User: The target is tRNA threonylcarbamoyladenosine biosynthesis protein TsaE.

Target sequence: MNFGSHETTGPDQTRHIGNTLGKTLSGGEVLAITGDLGAGKTCLIQGIAQGLGIASSDITSPTFTLIHEHEGRIPLFHIDLYRLEKPTEVEAIGLEEYFSRDGVTAIEWAERATPLLPQNRVDITLSHEGGNNRRITITKKGEL

Starting antibody Fv, numbered sequentially along each chain: VH: EVTLKESGPALVKPTQTLTLTCTFSGFSLSESEGEVGWIRQPPGKALEWLANILWIDVEWYNPSLKNRLTISKDTSKNQVVLTMTNMDPVDTATYYCARFTKEGFDVWGQGTMVTVSS VL: DIQMTQSPSSLSASVGDRVTITCLASEDVDGRLAWYQQKPGKAPKLLIYAADNLESGVPSRFSGSGSGTDYTLTISSLQPEDFATYYCIQGFGSSLTFGGGTKVEIK

Predicted complex (target, then binder):
């Protein structure tokens, strides 16, 4: 995995970082993705999906549907918590069931699920750096 | 094959409560990825979203109408029910139910015309 | 709540013309925008989802583009069956919001 801080100047570079990460995934990983609106979370997941052999054009944020499942060399479970305001709503998703399946769980707006996230995970933070510039920080949490 | 069909009264008096039922087939709201929404269209006017309901019993409502709307489901009957209180002549519209997926509202019912008049 | 400003409200065009319709969102919708076609007396039909993805069975003369707040539907060569009203919808923010519609009429 490409842990550390990366700087990007556009969406193609963000997808490339995601692609590099996606190629290293073996199943069971939880990617907790945080960052403000427009920071590139879905773009990063498009890259991750490419690394899993999933067409990036198939990746759209499930803001209303909450969960999209994709078939790749391992399954991708793409989750977006943006619209869930209550802890009981987040609990109703049953995130633990996705964590136990042999696939990759990528969660946008993951801060809304903090008490439910597994101790062993990958934290990914995206931030604006002015213009089209972004910073992407990929951190191992716990023991992978 | 996915289909949806709206049913309910064609005529409602002002102040009454409208209840519409969406009956669907070819998919389920008891499993992940199931979602149904309601949209209306006044004659000659634009589409307006009303509410969505998900497989996990999360309901989302148009904020301007939230205090008048209730959406519920009966997954054993493949039905979604919309209730709208305090009907007014401005609520005269064709009401649609539709399946919501990652692509948006991909399959629509034929619609049902509801007239609100004294 | 995110408002969608769709323009023009109507246009007249001939068969074979290139037609362009725009939607401006009051806030960044991050590509979560769809385009619908509606003929009189019919339910809307999905054309484009996620800004630029063509729905299955939709002719390739339809295309979508844009990002942020600015989105465009293009019909590269207008056909007789394309005379209809077109709507955008945003699927981000706190609600789903339709644009006001664009009526495409025969010249």
């Amino acid at each position: 995995m490409n842990f550390g801080s990366h700087e990007t100047t556009g969406p193609d570079q963000t997808r490339h970082i995601g692609n590099t990460l996606g190629k290293t995934l073996s199943g069971g990983e939880v990617l907790a993705i945080t960052g403000d609106l427009g920071a590139g979370k879905t773009c990063l997941i498009q890259g991750i999906a490419q690394g899993l052999g999933i067409a990036s054009s198939d990746i759209t944020s499930p803001t209303f549907t909450l969960i999209h499942e994709h078939e790749g060399r391992i399954p991708l479970f793409h989750i977006d918590l943006y619209r869930l305001e209550k802890p009981t709503e987040v609990e109703a998703i049953g995130l633990e069931e996705y964590f136990s399946r042999d696939g990759v769980t990528a969660i946008e707006w993951a801060e809304r699920a903090t008490p439910l996230l597994p101790q062993n995970r990958v934290d990914i933070t995206l931030s604006h750096e002015g213009g089209n510039n972004r910073r992407i920080t990929i951190t191992k949490k716990g023991e992978l | 094959e996915v289909t949806l069909k709206e049913s309910g009264p064609a005529l409602v008096k002002p102040t009454q409560t409208l209840t519409l039922t969406c009956t669907f087939s070819g998919f389920s709201l008891s499993e992940s990825e199931g979602e149904v929404g309601w949209i209306r269209q006044p004659p000659g006017k634009a589409l307006e979203w009303l509410a969505n309901i998900l497989w996990i019993d999360v309901e989302w409502y148009n904020p301007s109408l939230k205090n008048r709307l209730t959406i519920s489901k009966d997954t054993s009957k493949n039905q979604v029910v919309l209730t709208m209180t305090n009907m007014d002549p401005v609520d005269t519209a064709t009401y649609y139910c539709a399946r919501f997926t990652k692509e948006g509202f991909d399959v629509w019912g034929q619609g049902t015309m509801v007239t609100v008049s004294s | 709540d995110i408002q969608m400003t769709q323009s023009p409200s109507s246009l007249s065009a001939s068969v074979g013309d290139r037609v362009t319709i725009t939607c401006l969102a009051s806030e960044d919708v991050d590509g979560r925008l769809a385009w619908y076609q509606q003929k009189p007396g019919k339910a809307p039909k999905l054309l484009i989802y996620a800004a630029d993805n063509l729905e299955s069975g939709v002719p390739s003369r339809f295309s979508g583009s844009g990002s942020g707040t600015d989105y465009t539907l293009t019909i590269s060569s207008l056909q007789p069956e394309d005379f209809a009203t077109y709507y955008c919808i945003q699927g981000f923010g706190s609600s789903l919001t339709f644009g006001g519609g664009t009526k495409v009429e025969i010249k």

All structures and binding changes here are computed predictions, not measurements.

What happens with VH I56V, VH T101A and VL D28W?

Advisor: The modelled interaction gets weaker. In the starting design, our baseline, VH I56 rests against target L66, A92 and I93, VH T101 grazes target T65, and VL D28 meets target L37. Valine may fill that hydrophobic patch less well, but the variant has no reliable pose to show it.

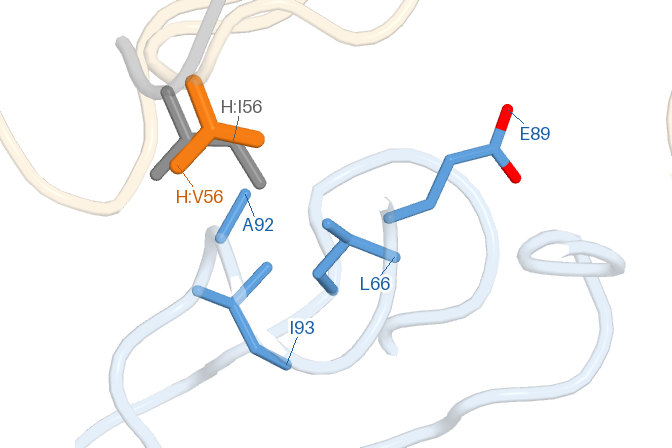
VH I56V near target L66, A92 and I93, with the old side chain gray, the new one orange and target residues blue. Dashes in these pictures mark polar contacts in a single prediction; the text counts only contacts that most of the models share.

User: What about VH K102N with VL A50Q?

Advisor: Predicted binding holds about level, so the baseline stays. VH N102 keeps the contact with target H68 and adds a hydrogen bond to it. VL Q50 trades alanine's contact with target T60 for a hydrogen bond to the S61 backbone. These bonds may only repay the cost of displacing water.

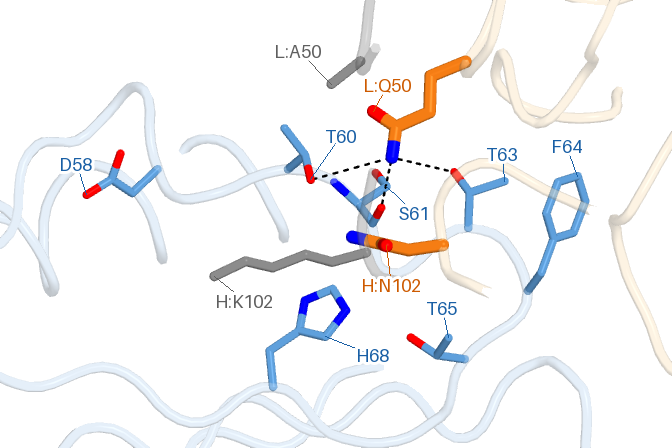
VH K102N and VL A50Q near target T60, S61 and H68.

User: And VH N52W with VL S94E and S95F?

Advisor: Together they are predicted to impair binding. VH N52 has no consistent partner, while VL S94 and S95 brush target R83 and F64, respectively. Three larger side chains may crowd the interface, though their placement is uncertain.

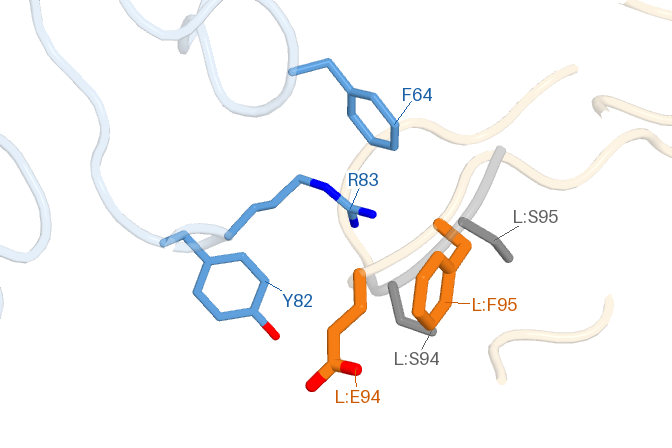
VL S94E and S95F, overlaid on the baseline pose, near target F64, Y82 and R83.

User: How do VL G91M and F92V fare?

Advisor: The modelled interaction is about as strong as before. Methionine settles against target F64, which glycine only skims, while valine keeps target Y82 but loses L37. The pose shifts, separating VH K102 from target H68 and breaking VL R32's salt bridge to target D80. Gains and losses may cancel.

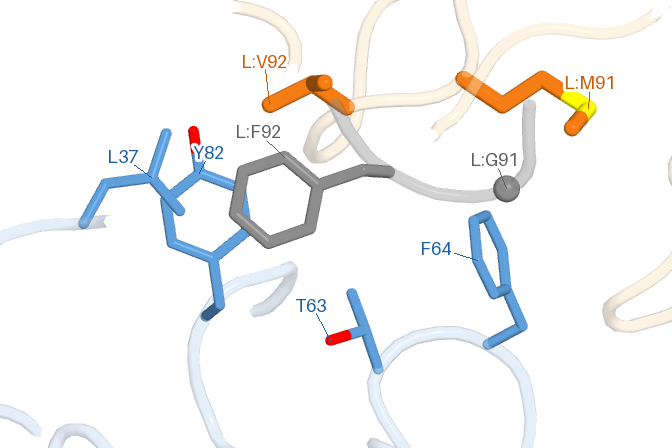
VL G91M and F92V near target L37, F64 and Y82.

User: What do VL R32T and F92Y do?

Advisor: They weaken the modelled interaction and leave the pose unresolved. Threonine cannot reproduce arginine's salt bridge to target D80 and may miss its hydrogen bond to T63. Tyrosine adds a hydroxyl to a ring lying against target L37 and Y82. Either replacement could be responsible.

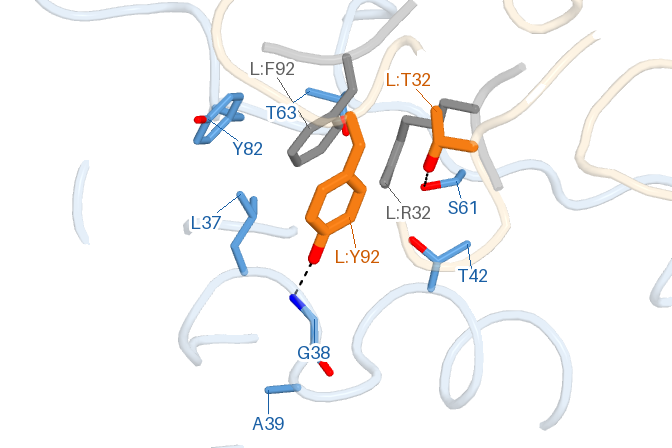
VL R32T and F92Y near target L37, T63 and Y82.

User: And VL S94D alone?

Advisor: It is predicted to impair binding. Serine lightly touches target R83, so an acid might seem a natural partner, yet no dependable pose emerges. The contacts do not explain the loss.

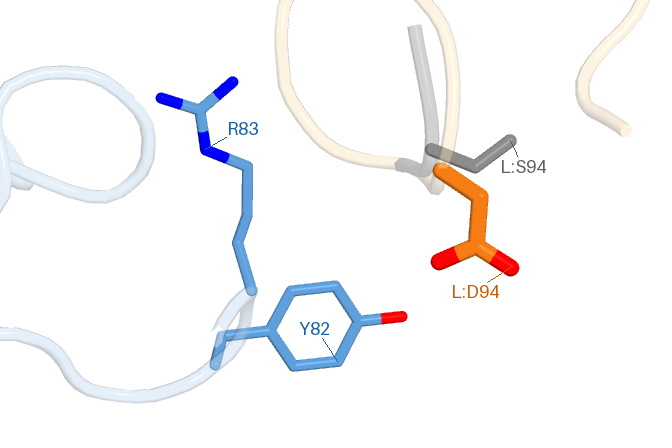
VL S94D near target Y82 and R83.

User: What about VH E35Y, L54T and W60D?

Advisor: The modelled interaction gets much weaker. In the baseline, VH E35 grazes target F64, VH L54 meets target L66, and VH W60 lies against target R83 and L84. Losing hydrophobic surface at the latter two positions is a plausible cause, but the variant cannot be placed confidently.

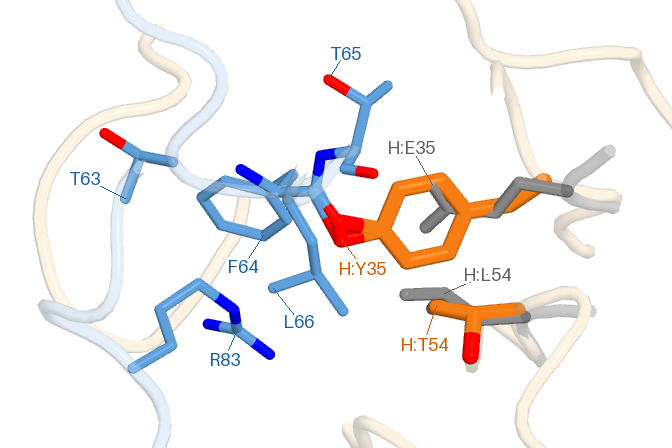
VH E35Y and L54T near target F64, L66 and R83.

User: How about VH E33N and E35S?

Advisor: This pair is predicted to improve binding and becomes the baseline. VH N33 still brushes target I67 but no longer E69, and VH S35 has no steady partner. VH W55 gains target L66, although VL R32 loses its salt bridge to target D80 and VL F92 leaves target Y82. Removing an acid near target E69 may ease repulsion, but neither replacement is tested alone.

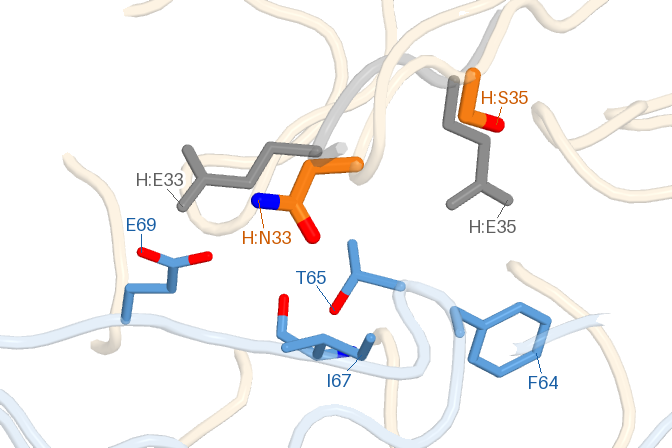
VH E33N and E35S near target F64, I67 and E69.

User: What does VL R32L do?

Advisor: Predicted binding is essentially unchanged. Arginine contacts target S61 and hydrogen-bonds to T63, whereas leucine only skims them and T60. With its salt bridge already absent, arginine may contribute little in this baseline.

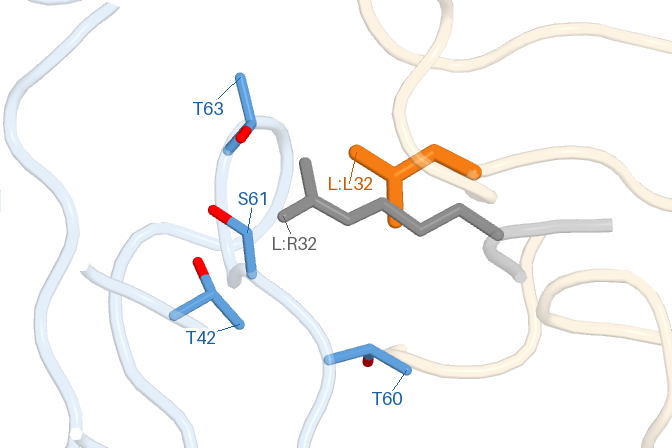
VL R32L near target T60, S61 and T63.

User: And VH S32H?

Advisor: The modelled interaction stays about the same. Serine grazes target E69 and Y98, and histidine forms a hydrogen bond to E69 without evident benefit, so it is not kept.

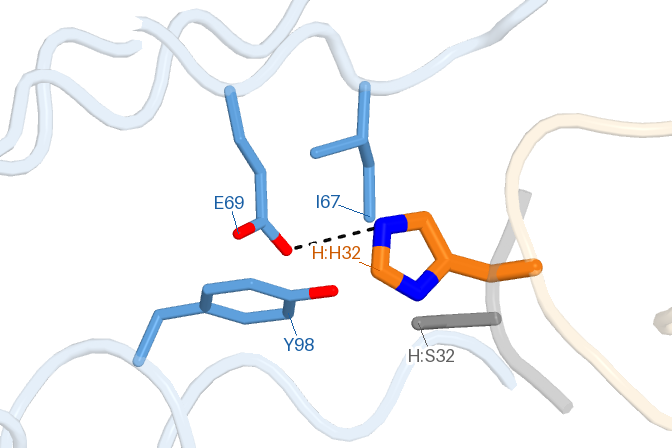
VH S32H near target I67, E69 and Y98.

User: What about VH W55I with VL L96M?

Advisor: They are predicted to impair binding sharply. VH W55 covers target L66 and I67, and VL L96 sits against target F64. Both replacements remain hydrophobic, suggesting that size and shape matter, though there is no trustworthy pose to check.

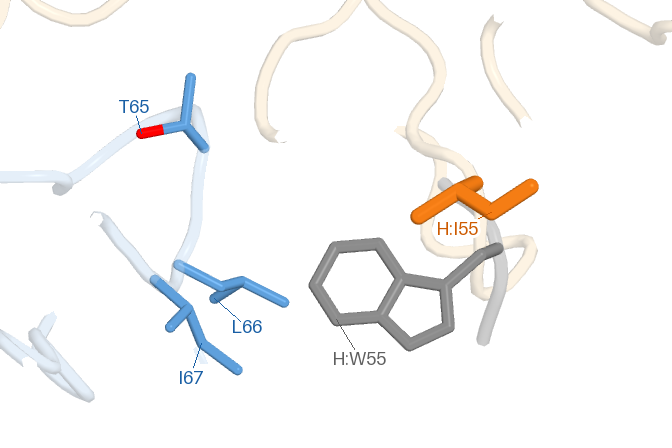
VH W55I near target T65, L66 and I67.

User: How do VH S32E, S35E and K102N fare?

Advisor: The modelled interaction gets stronger, and all three enter the baseline. In a shifted pose, VH E32 lies against target I67 and E69 and hydrogen-bonds to Y98, despite the like charge of E69. The restored VH E35 forms a salt bridge with target R83, and VH N102 meets target T65 where lysine meets H68. VH W60 also gains a hydrogen bond to target E89. No single replacement can take the credit.

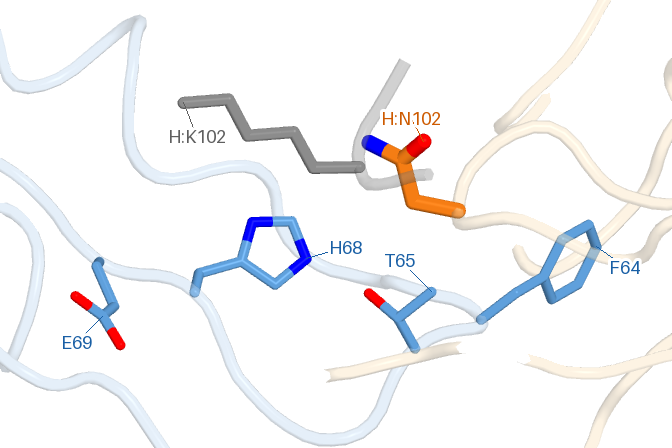
VH K102N near target F64, T65 and H68.

User: And VH W55Y?

Advisor: Predicted binding hardly moves, and tryptophan stays. Tyrosine only brushes target L66 and I67, loosening the contact with the latter. VH V58 gains target L84, while VH W60 loses its hydrogen bond to target E89. Another aromatic ring may be enough here.

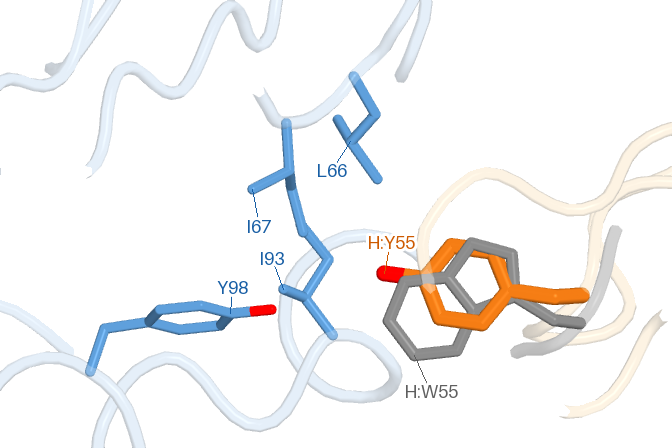
VH W55Y near target L66, I67 and I93.

User: What about VH N33H and W55Q with VL S94H?

Advisor: The modelled interaction becomes far weaker. VH H33 bonds to target E69 instead of the I67 backbone, VH Q55 loses tryptophan's hold on target I67, and VH E32 parts from target I67 and Y98. VL H94 retains serine's hydrogen bond to target E85. The losses cluster around target I67, suggesting that this patch matters.

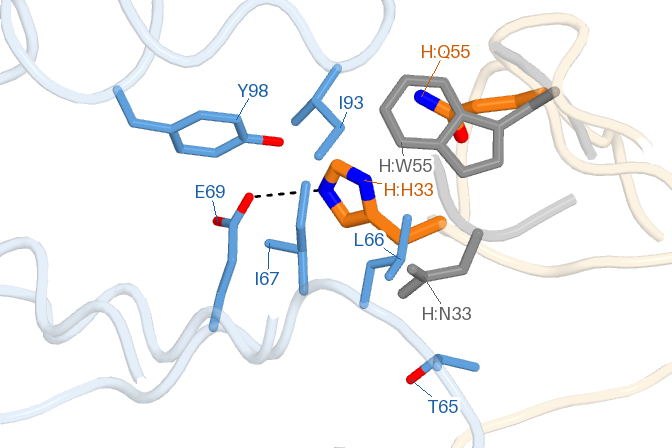
VH N33H and W55Q near target I67, E69 and Y98.

User: What does VL G93S do?

Advisor: It is predicted to improve binding and joins the baseline. Glycine grazes target Y82 and R83, and serine touches R83 and E85 just as lightly, so direct contacts do not explain the gain. Serine may stiffen the loop, and elsewhere VH W55 now reaches target I93.

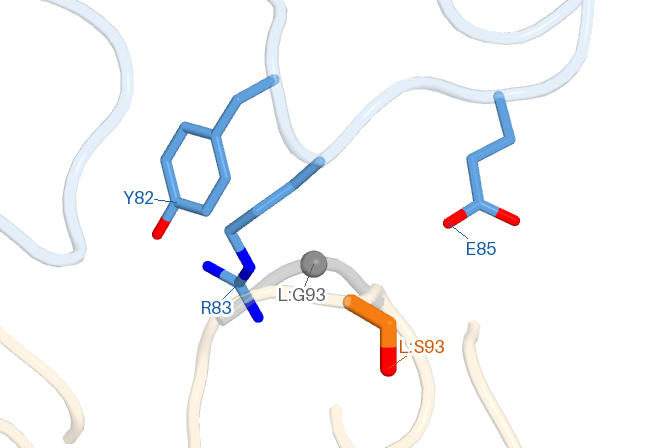
VL G93S near target Y82, R83 and E85.

User: And VH W60F with VL S93D and S94T?

Advisor: These greatly weaken the modelled interaction. Phenylalanine keeps target R83 but loses L84 and E89, and lacks the ring NH that lets tryptophan hydrogen-bond to E89. VL D93 has no stable contact, VL T94 brushes only target R83, and VH W55 loses target I93. The smaller ring is a likely contributor, though its effect is not isolated.

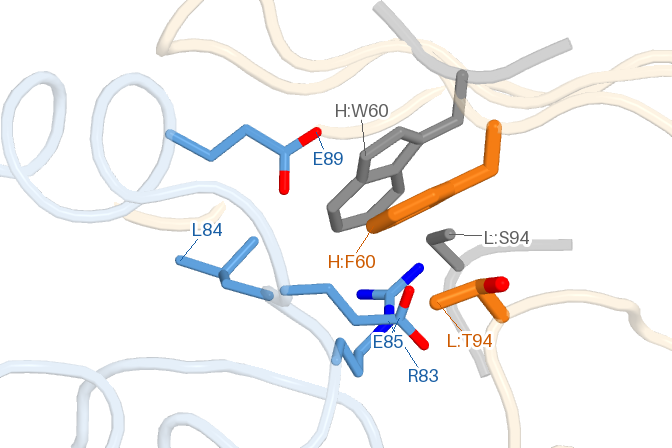
VH W60F and VL S94T near target R83, L84, E85 and E89.

User: How about VL F92L?

Advisor: The replacement is predicted to impair binding. Phenylalanine spans target L37, Y82 and W109, whereas leucine reaches only Y82. The VL G91 backbone also loses its hydrogen bond to target Y82, and VH W55 leaves target I93. Leucine seems too small to bridge this patch.

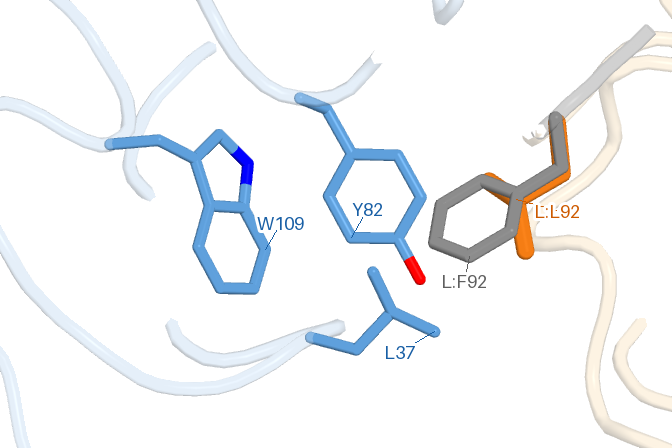
VL F92L near target L37, Y82 and W109.

User: Which design ranks highest, and what does this target want?

Advisor: The best carries VH S32E, E33N and K102N with VL G93S. Its modelled interaction is far stronger than the starting design's, and its interface is confidently predicted.

Final design: VH: EVTLKESGPALVKPTQTLTLTCTFSGFSLSEENGEVGWIRQPPGKALEWLANILWIDVEWYNPSLKNRLTISKDTSKNQVVLTMTNMDPVDTATYYCARFTNEGFDVWGQGTMVTVSS VL: DIQMTQSPSSLSASVGDRVTITCLASEDVDGRLAWYQQKPGKAPKLLIYAADNLESGVPSRFSGSGSGTDYTLTISSLQPEDFATYYCIQGFSSSLTFGGGTKVEIK

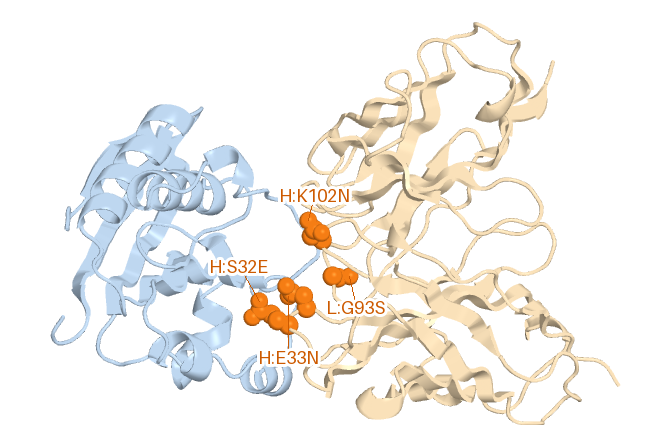
The final complex, with the target pale blue, the binder pale orange and side chains that differ from the start as orange spheres.

The predictions favor aromatic side chains at three sites: VH W55 on target L66, I67 and I93, with tyrosine tolerated; VH W60 on target R83, L84 and E89; and VL F92 on target L37, Y82 and W109. VH I56 adds hydrophobic contact with target A92 and I93, as VH F100 does with target F64.

Around these, they favor well-placed polar groups: VH E32 bonding to target Y98, VH N33 and N102 to the target backbone, and VH E35 pairing with target R83. VL R32 pairs with target D80, though leucine is tolerated in an earlier baseline. Serine is preferred to glycine at VL 93.

They disfavor aspartate at VL 94, leucine at VL 92, and combinations that remove the ring at VH 55 or tryptophan at VH 60. An extra hydrogen bond or a nearby opposite charge does not by itself ensure better predicted binding.